User: Two sequences to start. The target, an antibiotic biosynthesis monooxygenase from the Bacteroidota/Chlorobiota group (possibly one domain of a longer protein): MKQIFIDQFIVPAIAQQEFKERMKVNRDFIKKLDGFVEDKAYERHDERGNLICITTAIWENEYVLQKAKEAVQQLYQQQGFDMKAMLQRLHISMERNTYQAITD
The starting binder, an antibody Fv with a heavy chain (H:) and a light chain (L:): VH: EVKLLESGGGLVQPGGSLKLSCAASGFDFSKSWMNWVRQAPGKGLEWIGEIYRDGSLINYTPSLKDKFIISRDNAKNTLYLQMIKVRSEDTALYYCVRIPVKTGYFESWGQGTLVTVSA VL: QAVVTQESALTTSPGETVTLTCRSSTGAGAGRLLANWVQEKPDHLFTGLIGGTSNRIPGVPARFSGSLIGDKAALTITGAQTEDEAIYFCALYSNSHWVFGGGTKLTVL

Predicted starting complex, target first:
């Protein structure tokens, strides 16, 4: 059953460039992984100038999504990158959930 | 027809080494994640490990990681299990199991090859 | 290391509904189980039944269904048949590895 992986980020104005650079690295990487179907990224700005970013990634099934999470963690480890530390340092909030499509 | 045929089993002394093979046919081997599973006499199943379709990542049951080396040769449609310093508790039927990328399920099982570790 | 627990044996009759369960010792959350169910018949004939907790593998009879019940994965056979007499294993996935349960011997009398 296809899995829809959705993140919502709230990104302070000063953090936008670094955030977008990391997002590009991550999105370019996941496109090469087994069971990747598609991804989309959407943005708006709130009244305080924060970037509100939603990313969606669709995976063929639960197993390949789990394998993708493991592959991304391995990539972070190889790059010396810590996602939690970046989010904390830049004051970025993230909400992450996985969904399944409602069928008509 | 999907076929998985294990070979290379037999009698081995404790402390010895043995390399098992699994010949795959009837599907695109390079589009499947492959697994080894074993069943000791009168016992249940024990997952040994998996290898990604391109060999880029290999995961093991933590207690078994120093006992086995999983590898694959996609040009030969063959999965391998290297057994290291075998012990009597490694006596089992060893199964090759396929997980297709499309589904992520344990779909295809081989018939097993018997390894007997005897002093 | 997680331990996966199944009933050791269950008895049912033709036409009855029976449910087998599968539970991790770590109490993993229900929404994170990638449960697979596999049937073993003599002599060591393994057939995949269910993957991804609730998805029937193609060719598996409709009487087999998978679900989550609390922190357990479940296999339900609705209208058991004599040929369903077998050993049923579940596999649960956590942290890059699979763990099989001890298997449930189902007797159909």
């Amino acid at each position: 059953m296809k899995q829809i992986f959705i993140d919502q980020f709230i990104v302070p104005a000063i953090a936008q460039q670094e955030f977008k650079e990391r997002m590009k690295v991550n999105r370019d990487f996941i496109k090469k992984l087994d069971g990747f179907v598609e991804d989309k990224a959407y943005e708006r700005h709130d009244e305080r100038g924060n970037l509100i970013c939603i990313t969606t990634a669709i995976w063929e099934n639960e197993y390949v999504l789990q394998k993708a999470k493991e592959a991304v963690q391995q990539l972070y480890q190889q790059q010396g990158f810590d996602m939690k530390a970046m989010l904390q340092r830049l004051h970025i909030s993230m909400e992450r959930n996985t969904y399944q499509a409602i069928t008509d | 027809e999907v076929k998985l045929l294990e070979s290379g089993g037999g009698l081995v002394q404790p402390g010895g080494s043995l390399k098992l093979s699994c010949a795959a046919s009837g599907f695109d081997f390079s589009k499947s994640w492959m697994n080894w599973v074993r069943q000791a006499p009168g016992k249940g199943l024990e997952w040994i490990g998996e290898i990604y379709r391109d060999g880029s990542l290999i995961n093991y049951t933590p207690s078994l990681k120093d006992k086995f080396i999983i590898s694959r040769d996609n040009a030969k449609n063959t999965l391998y299990l290297q057994m290291i310093k075998v012990r009597s508790e490694d006596t089992a039927l060893y199964y090759c199991v396929r997980i297709p990328v499309k589904t992520g399920y344990f779909e295809s099982w081989g018939q097993g090859t018997l390894v007997t570790v005897s002093a | 290391q997680a331990v996966v627990t199944q009933e050791s044996a269950l008895t049912t009759s033709p036409g009855e509904t029976v449910t087998l369960t599968c539970r991790s010792s770590t109490g993993a959350g229900a929404g994170r189980l990638l449960a697979n169910w596999v049937q073993e018949k003599p002599d060591h004939l393994f057939t995949g039944l269910i993957g991804g907790t609730s998805n029937r593998i193609p060719g598996v009879p409709a009487r087999f269904s998978g679900s989550l019940i609390g922190d357990k994965a479940a296999l339900t056979i609705t209208g058991a048949q004599t040929e369903d007499e077998a050993i049923y294993f579940c596999a649960l996935y956590s942290n890059s590895h699979w763990v099989f349960g001890g298997g449930t011997k189902l007797t159909v009398l």
Where does the binder sit on the target?

Model: On a patch made of a helix running through E62, Y63, V64, Q66, K67, E70 and Q74, plus loop residues K2, D34, G35, E60 and N61. It mixes charge with one prominent aromatic ring, Y63. On the binder, H:W33, H:E50, H:Y52 and H:R53 cover the D34, Y63 and K67 side, the heavy chain's third loop (H:99 to H:104) reaches Y63, E60 and N61, and L:L34, L:Y93, L:S96 and L:W98 sit along the helix. Binder numbering simply counts along each chain. The structures and the binding effects discussed here are all computed, and no experiment has checked them.

User: Take the third heavy loop first. Is this binder a worse binder after G to T at position H:104 than the running best is?

Model: Yes, it is predicted to bind worse, so the starting design remains the running best. H:G104 only brushes the target's N61 and Y63. The model can't place T104 reliably, so no new contacts can be read. A likely reason is size: threonine adds a side chain where glycine has none, in a spot close to the target.

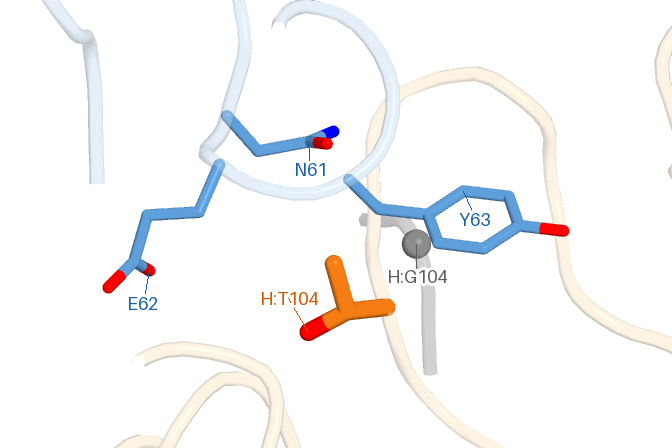
G to T at position H:104, laid onto the earlier design's pose, near target N61, E62 and Y63 (old side chain gray, new one orange, target blue). In every panel, a dashed line is a polar contact in that particular model; the discussion ignores those that don't recur across predictions.

User: One residue earlier, what's the binding outcome of T to P at position H:103?

Model: A predicted reduction, and the running best is unchanged. The backbone of H:T103 hydrogen-bonds to the target's N61. With proline, the model gives no dependable placement. Proline's ring stiffens the backbone, which may disturb a contact that the backbone itself makes.

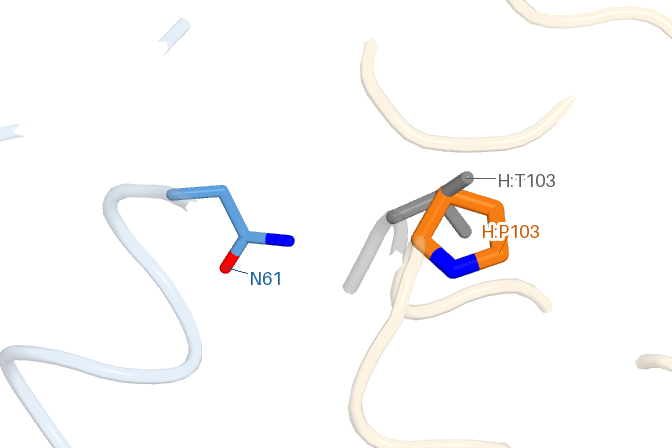
T to P at position H:103, beside target N61.

User: Up, down, or flat: binding after V to N at position H:101?

Model: Down, by prediction, so V101 stays. This residue does two jobs: its side chain rests against the target's D34, and its backbone hydrogen-bonds to N61. The asparagine version has no trustworthy pose. Asparagine is polar where valine is greasy, so the snug side-chain contact is probably what suffers, though the model can't show it.

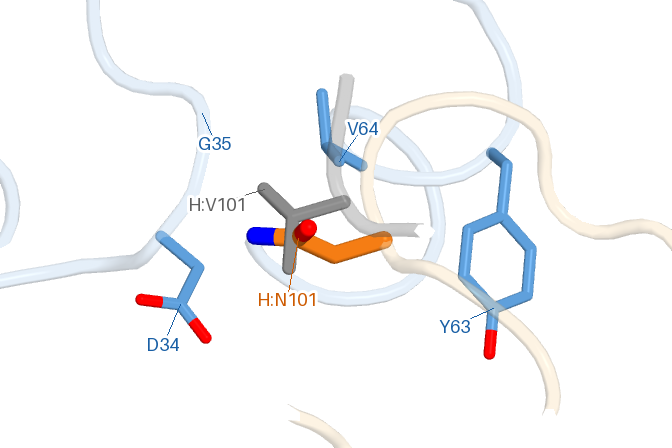
V to N at position H:101, with target D34, G35, Y63 and V64.

User: Now the first heavy loop. Is this binder a worse binder after W to S at position H:33 than the running best is?

Model: Yes, the prediction is weaker binding, and the running best keeps W33. That tryptophan lies against the target's D34, Y63, V64 and K67 and hydrogen-bonds to D34. Serine's position is too uncertain to list contacts. Serine is small and has no ring, so it probably can't cover the same surface.

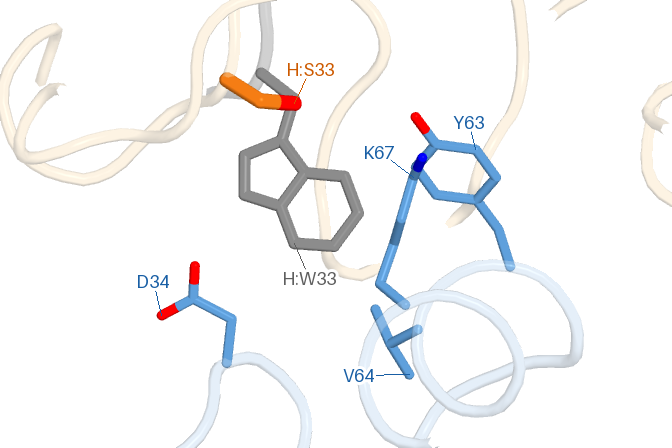
W to S at position H:33, laid onto the earlier design's pose, with target D34, Y63, V64 and K67.

User: On the light chain, what's the binding outcome of W to I at position L:98?

Model: A reduction, according to the model, so W98 is kept. L:W98 sits against the target's Y63, and the isoleucine that replaces it isn't placed with confidence. Isoleucine is still greasy but smaller and not aromatic, so it likely offers Y63 a poorer partner.

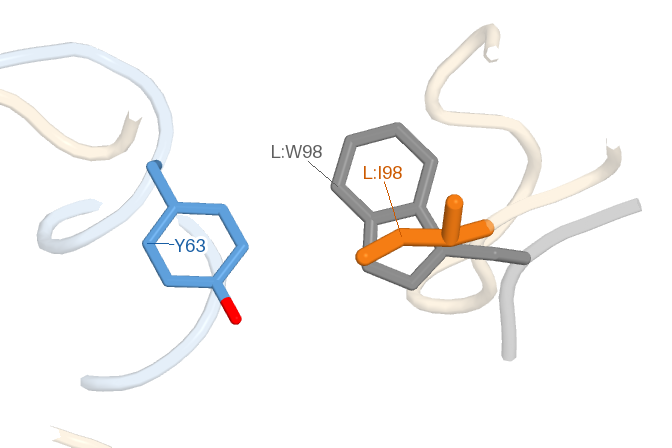
W to I at position L:98, facing target Y63.

User: Up, down, or flat: binding after Y to W at position H:52?

Model: Flat, as predicted, and the mutation isn't carried forward. H:Y52 lies against the target's K67 and hydrogen-bonds to E70. W52 keeps the K67 contact but loses the bond to E70, and nearby H:W33 also loses its contact with K67. The larger ring may make up for those losses, but the contacts don't settle it.

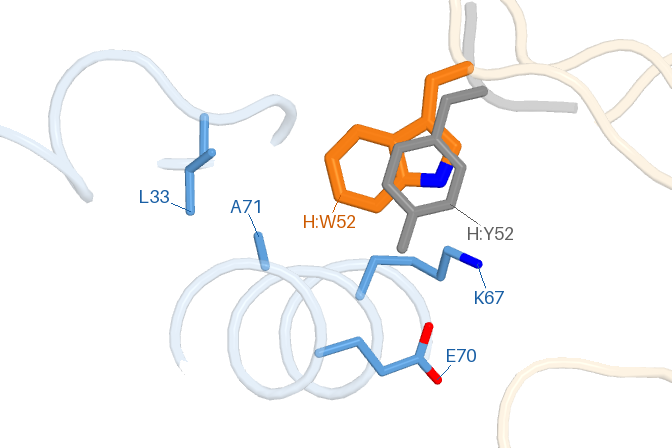
Y to W at position H:52, near target K67 and E70.

User: Is this binder a worse binder after S to G at position L:96 than the running best is?

Model: No, it is expected to bind about the same, and the running best still has S96. The serine hydrogen-bonds to the target's E70. Glycine has no side chain to do that and only grazes K67 and E70. This suggests that the serine's bond adds little to the predicted binding.

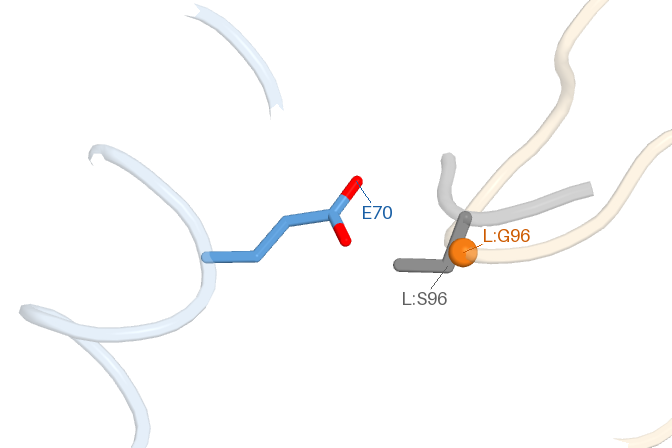
S to G at position L:96, next to target E70.

User: Back to H:33, which is still tryptophan in the running best. What's the binding outcome of W to H there?

Model: A large predicted improvement, so H33 is carried forward into a new running best. W33 touches the target's D34, Y63, V64 and K67, with a hydrogen bond to D34. H33 touches only D34 and Y63 but hydrogen-bonds to both. Histidine is a smaller ring that is also polar, so the extra bond to Y63 may outweigh the lost coverage.

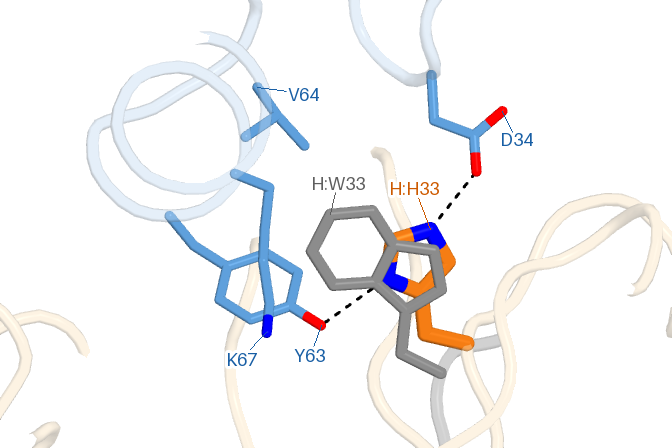
W to H at position H:33, with target D34, Y63, V64 and K67.

User: With H33 in place, up, down, or flat: binding after N to S at position H:59?

Model: Down, by prediction, so N59 stays. H:N59 itself only skims the target's K67, and S59 has no lasting contact. The bigger changes are elsewhere: H:H33 loses its hydrogen bonds to D34 and Y63, and H:K102 no longer rests against E60. The harm therefore seems to be indirect, through neighbors that shift.

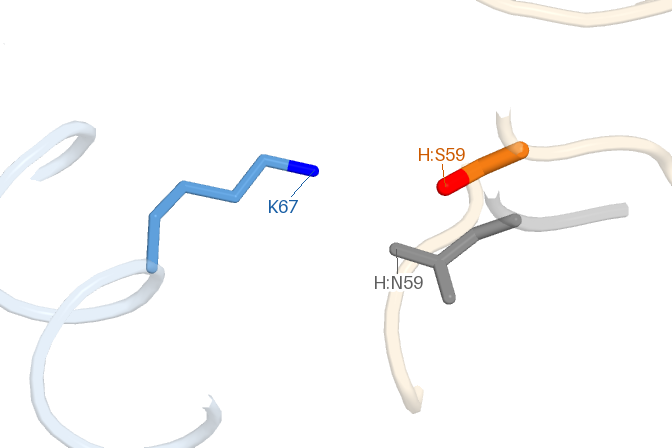
N to S at position H:59, near target K67.

User: Is this binder a worse binder after R to W at position H:53 than the running best is?

Model: Yes, it is predicted to bind far worse, and R53 is retained. The arginine lies against the target's D34 and forms a salt bridge with it. The tryptophan has no reliable pose. Arginine's positive charge suits the negative D34, and tryptophan has no charge to offer, which probably accounts for much of the loss.

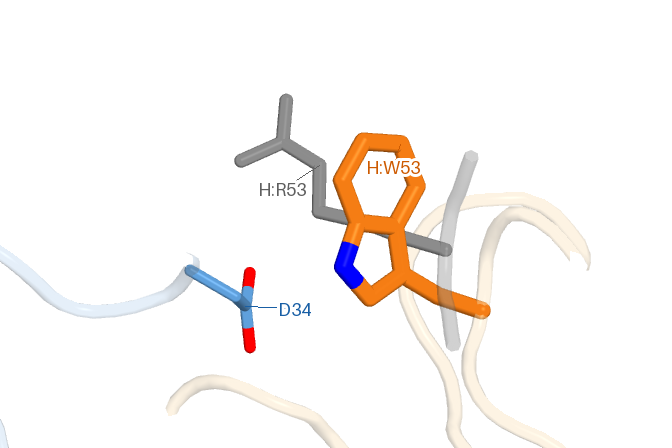
R to W at position H:53, beside target D34.

User: The running best has changed since G to T at position H:104 was first tried. What's the binding outcome of that mutation now?

Model: A large predicted reduction, so G104 stays. The glycine again just touches the target's N61 and Y63, and the threonine again can't be placed dependably. The size argument still fits: a side chain at this spot probably crowds the loop or the target, with H33 present as well as with W33.

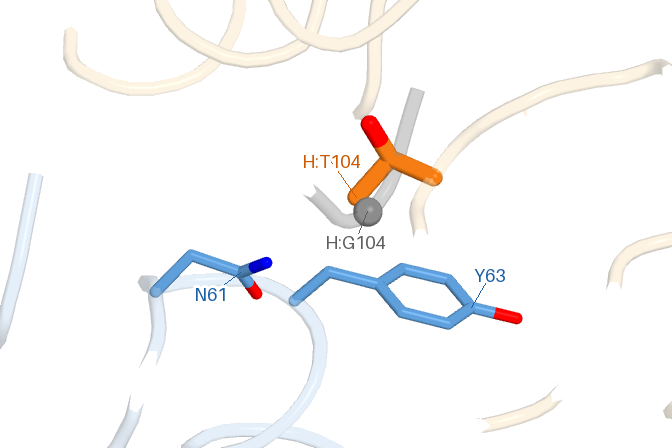
G to T at position H:104 in the design carrying H33, near target N61 and Y63.

User: Up, down, or flat: binding after L to I at position H:57?

Model: Up, according to the prediction, and I57 joins H33 in the running best. The contacts don't explain it. H:L57 only lightly touches the target's Q74, and I57 has no steady contact at all. The two side chains are equally greasy and differ only in shape, so any benefit may come from within the antibody.

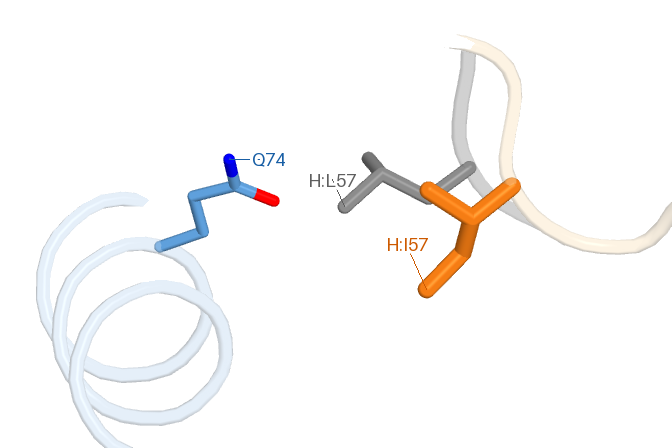
L to I at position H:57, near target Q74.

User: Is this binder a worse binder after Y to F at position L:93 than the running best is?

Model: Yes, weaker binding is predicted, so Y93 remains. The tyrosine rests against the target's Q66, K67 and E70 and hydrogen-bonds to K67 and E70. Phenylalanine keeps the contact with Q66 and K67 but loses both bonds and the touch on E70. The only group removed is the hydroxyl, so its polar bonding probably matters here.

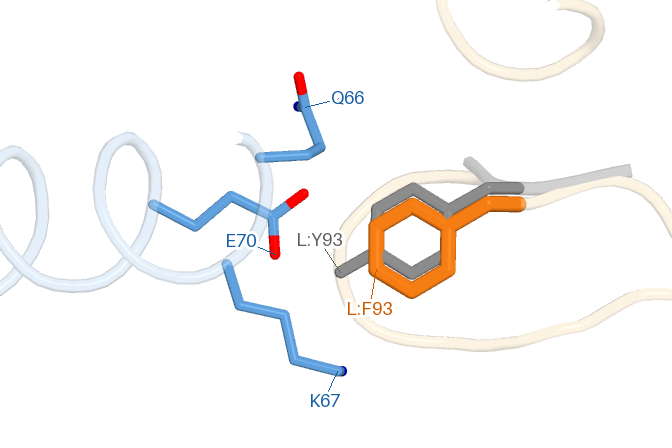
Y to F at position L:93, with target Q66, K67 and E70.

User: What's the binding outcome of I to M at position H:99?

Model: A large reduction, as modeled, and I99 is kept. Both side chains sit against the target's Y63, so that contact isn't the difference. Nearby, H:V101 no longer rests against D34 and the backbone of H:T103 loses its hydrogen bond to N61. Methionine is longer and more flexible, and may push the loop out of place.

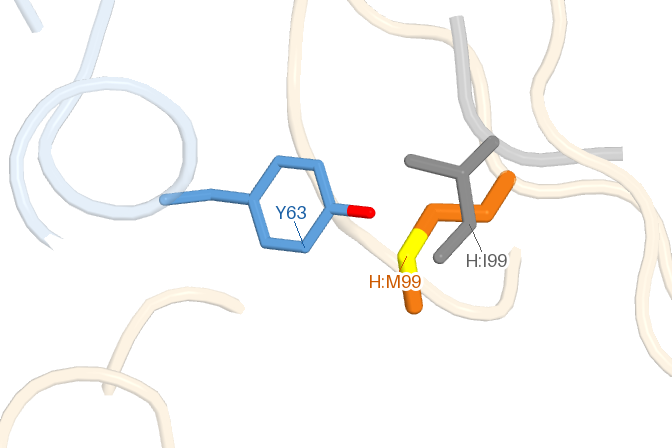
I to M at position H:99, against target Y63.

User: Up, down, or flat: binding after L to F at position L:34?

Model: Down, by prediction, so L34 stays. The listed contacts can't say why: leucine and phenylalanine both rest against the target's E62, Y63 and Q66. Phenylalanine's bulkier ring may fit less comfortably, but that is a guess.

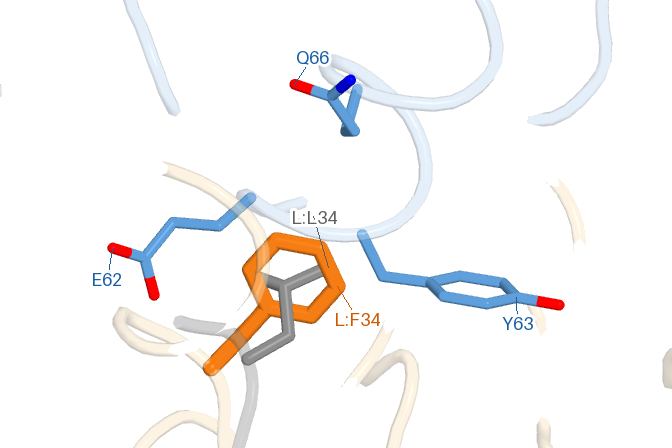
L to F at position L:34, with target E62, Y63 and Q66.

User: Is this binder a worse binder after S to N at position L:96 than the running best is?

Model: No, it is predicted to bind about the same, and S96 is kept. Serine hydrogen-bonds to the target's E70 through both its backbone and its side chain. Asparagine keeps the backbone bond and rests against E70 instead of making the side-chain bond. One polar contact seems to be traded for another of similar worth.

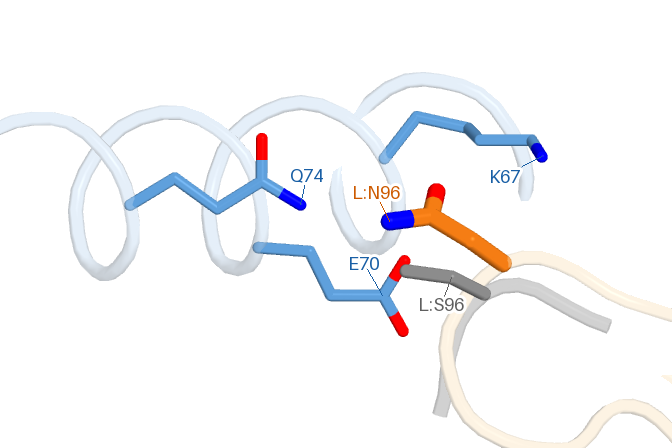
S to N at position L:96, near target K67, E70 and Q74.

User: So which design is the best overall?

Model: The one carrying two mutations, W to H at position H:33 and L to I at position H:57. It is predicted to bind far better than the starting design, although its modeled interface is only moderately confident. Its sequence: VH: EVKLLESGGGLVQPGGSLKLSCAASGFDFSKSHMNWVRQAPGKGLEWIGEIYRDGSIINYTPSLKDKFIISRDNAKNTLYLQMIKVRSEDTALYYCVRIPVKTGYFESWGQGTLVTVSA VL: QAVVTQESALTTSPGETVTLTCRSSTGAGAGRLLANWVQEKPDHLFTGLIGGTSNRIPGVPARFSGSLIGDKAALTITGAQTEDEAIYFCALYSNSHWVFGGGTKLTVL

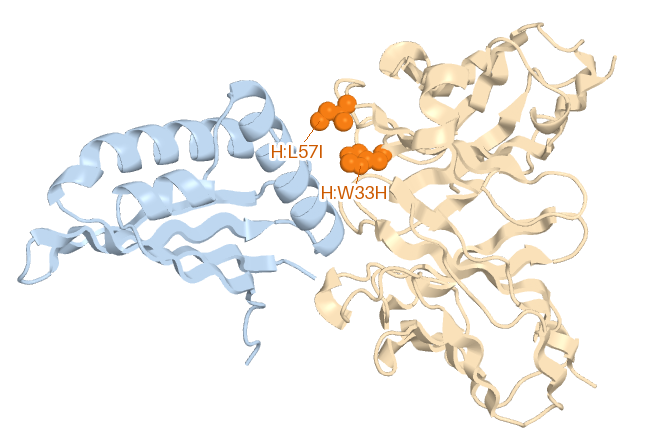
The whole final complex, target in pale blue and binder in pale orange, with the changed side chains at H:33 and H:57 as orange spheres.

User: What does this target want from a binder?

Model: The predictions favor a polar ring at H:33, facing the target's D34 and Y63. Histidine beats tryptophan there, and serine falls below tryptophan. Position H:53 favors a positive charge near D34, though the final model shows R53 touching D34 without a clear salt bridge.

The third heavy loop looks the least forgiving. The predictions favor keeping I99 against Y63, V101 against D34, T103 with its backbone bond to N61, and the bare G104. Avoid proline at H:103, a side chain at H:104, and even a greasy swap such as methionine at H:99.

On the light chain, they favor a broad aromatic at L:98 for Y63, leucine at L:34, and a tyrosine at L:93 whose hydroxyl can reach K67 and E70. Position L:96 is tolerant, since serine, glycine and asparagine come out alike, and H:52 accepts tyrosine or tryptophan.

H:E50, paired with K67, and H:K102, paired with E60, look well matched by charge, but no mutation tested them. Positions with little contact still deserve care: N59 seems to support its neighbors, and the gain from I57 has no clear explanation.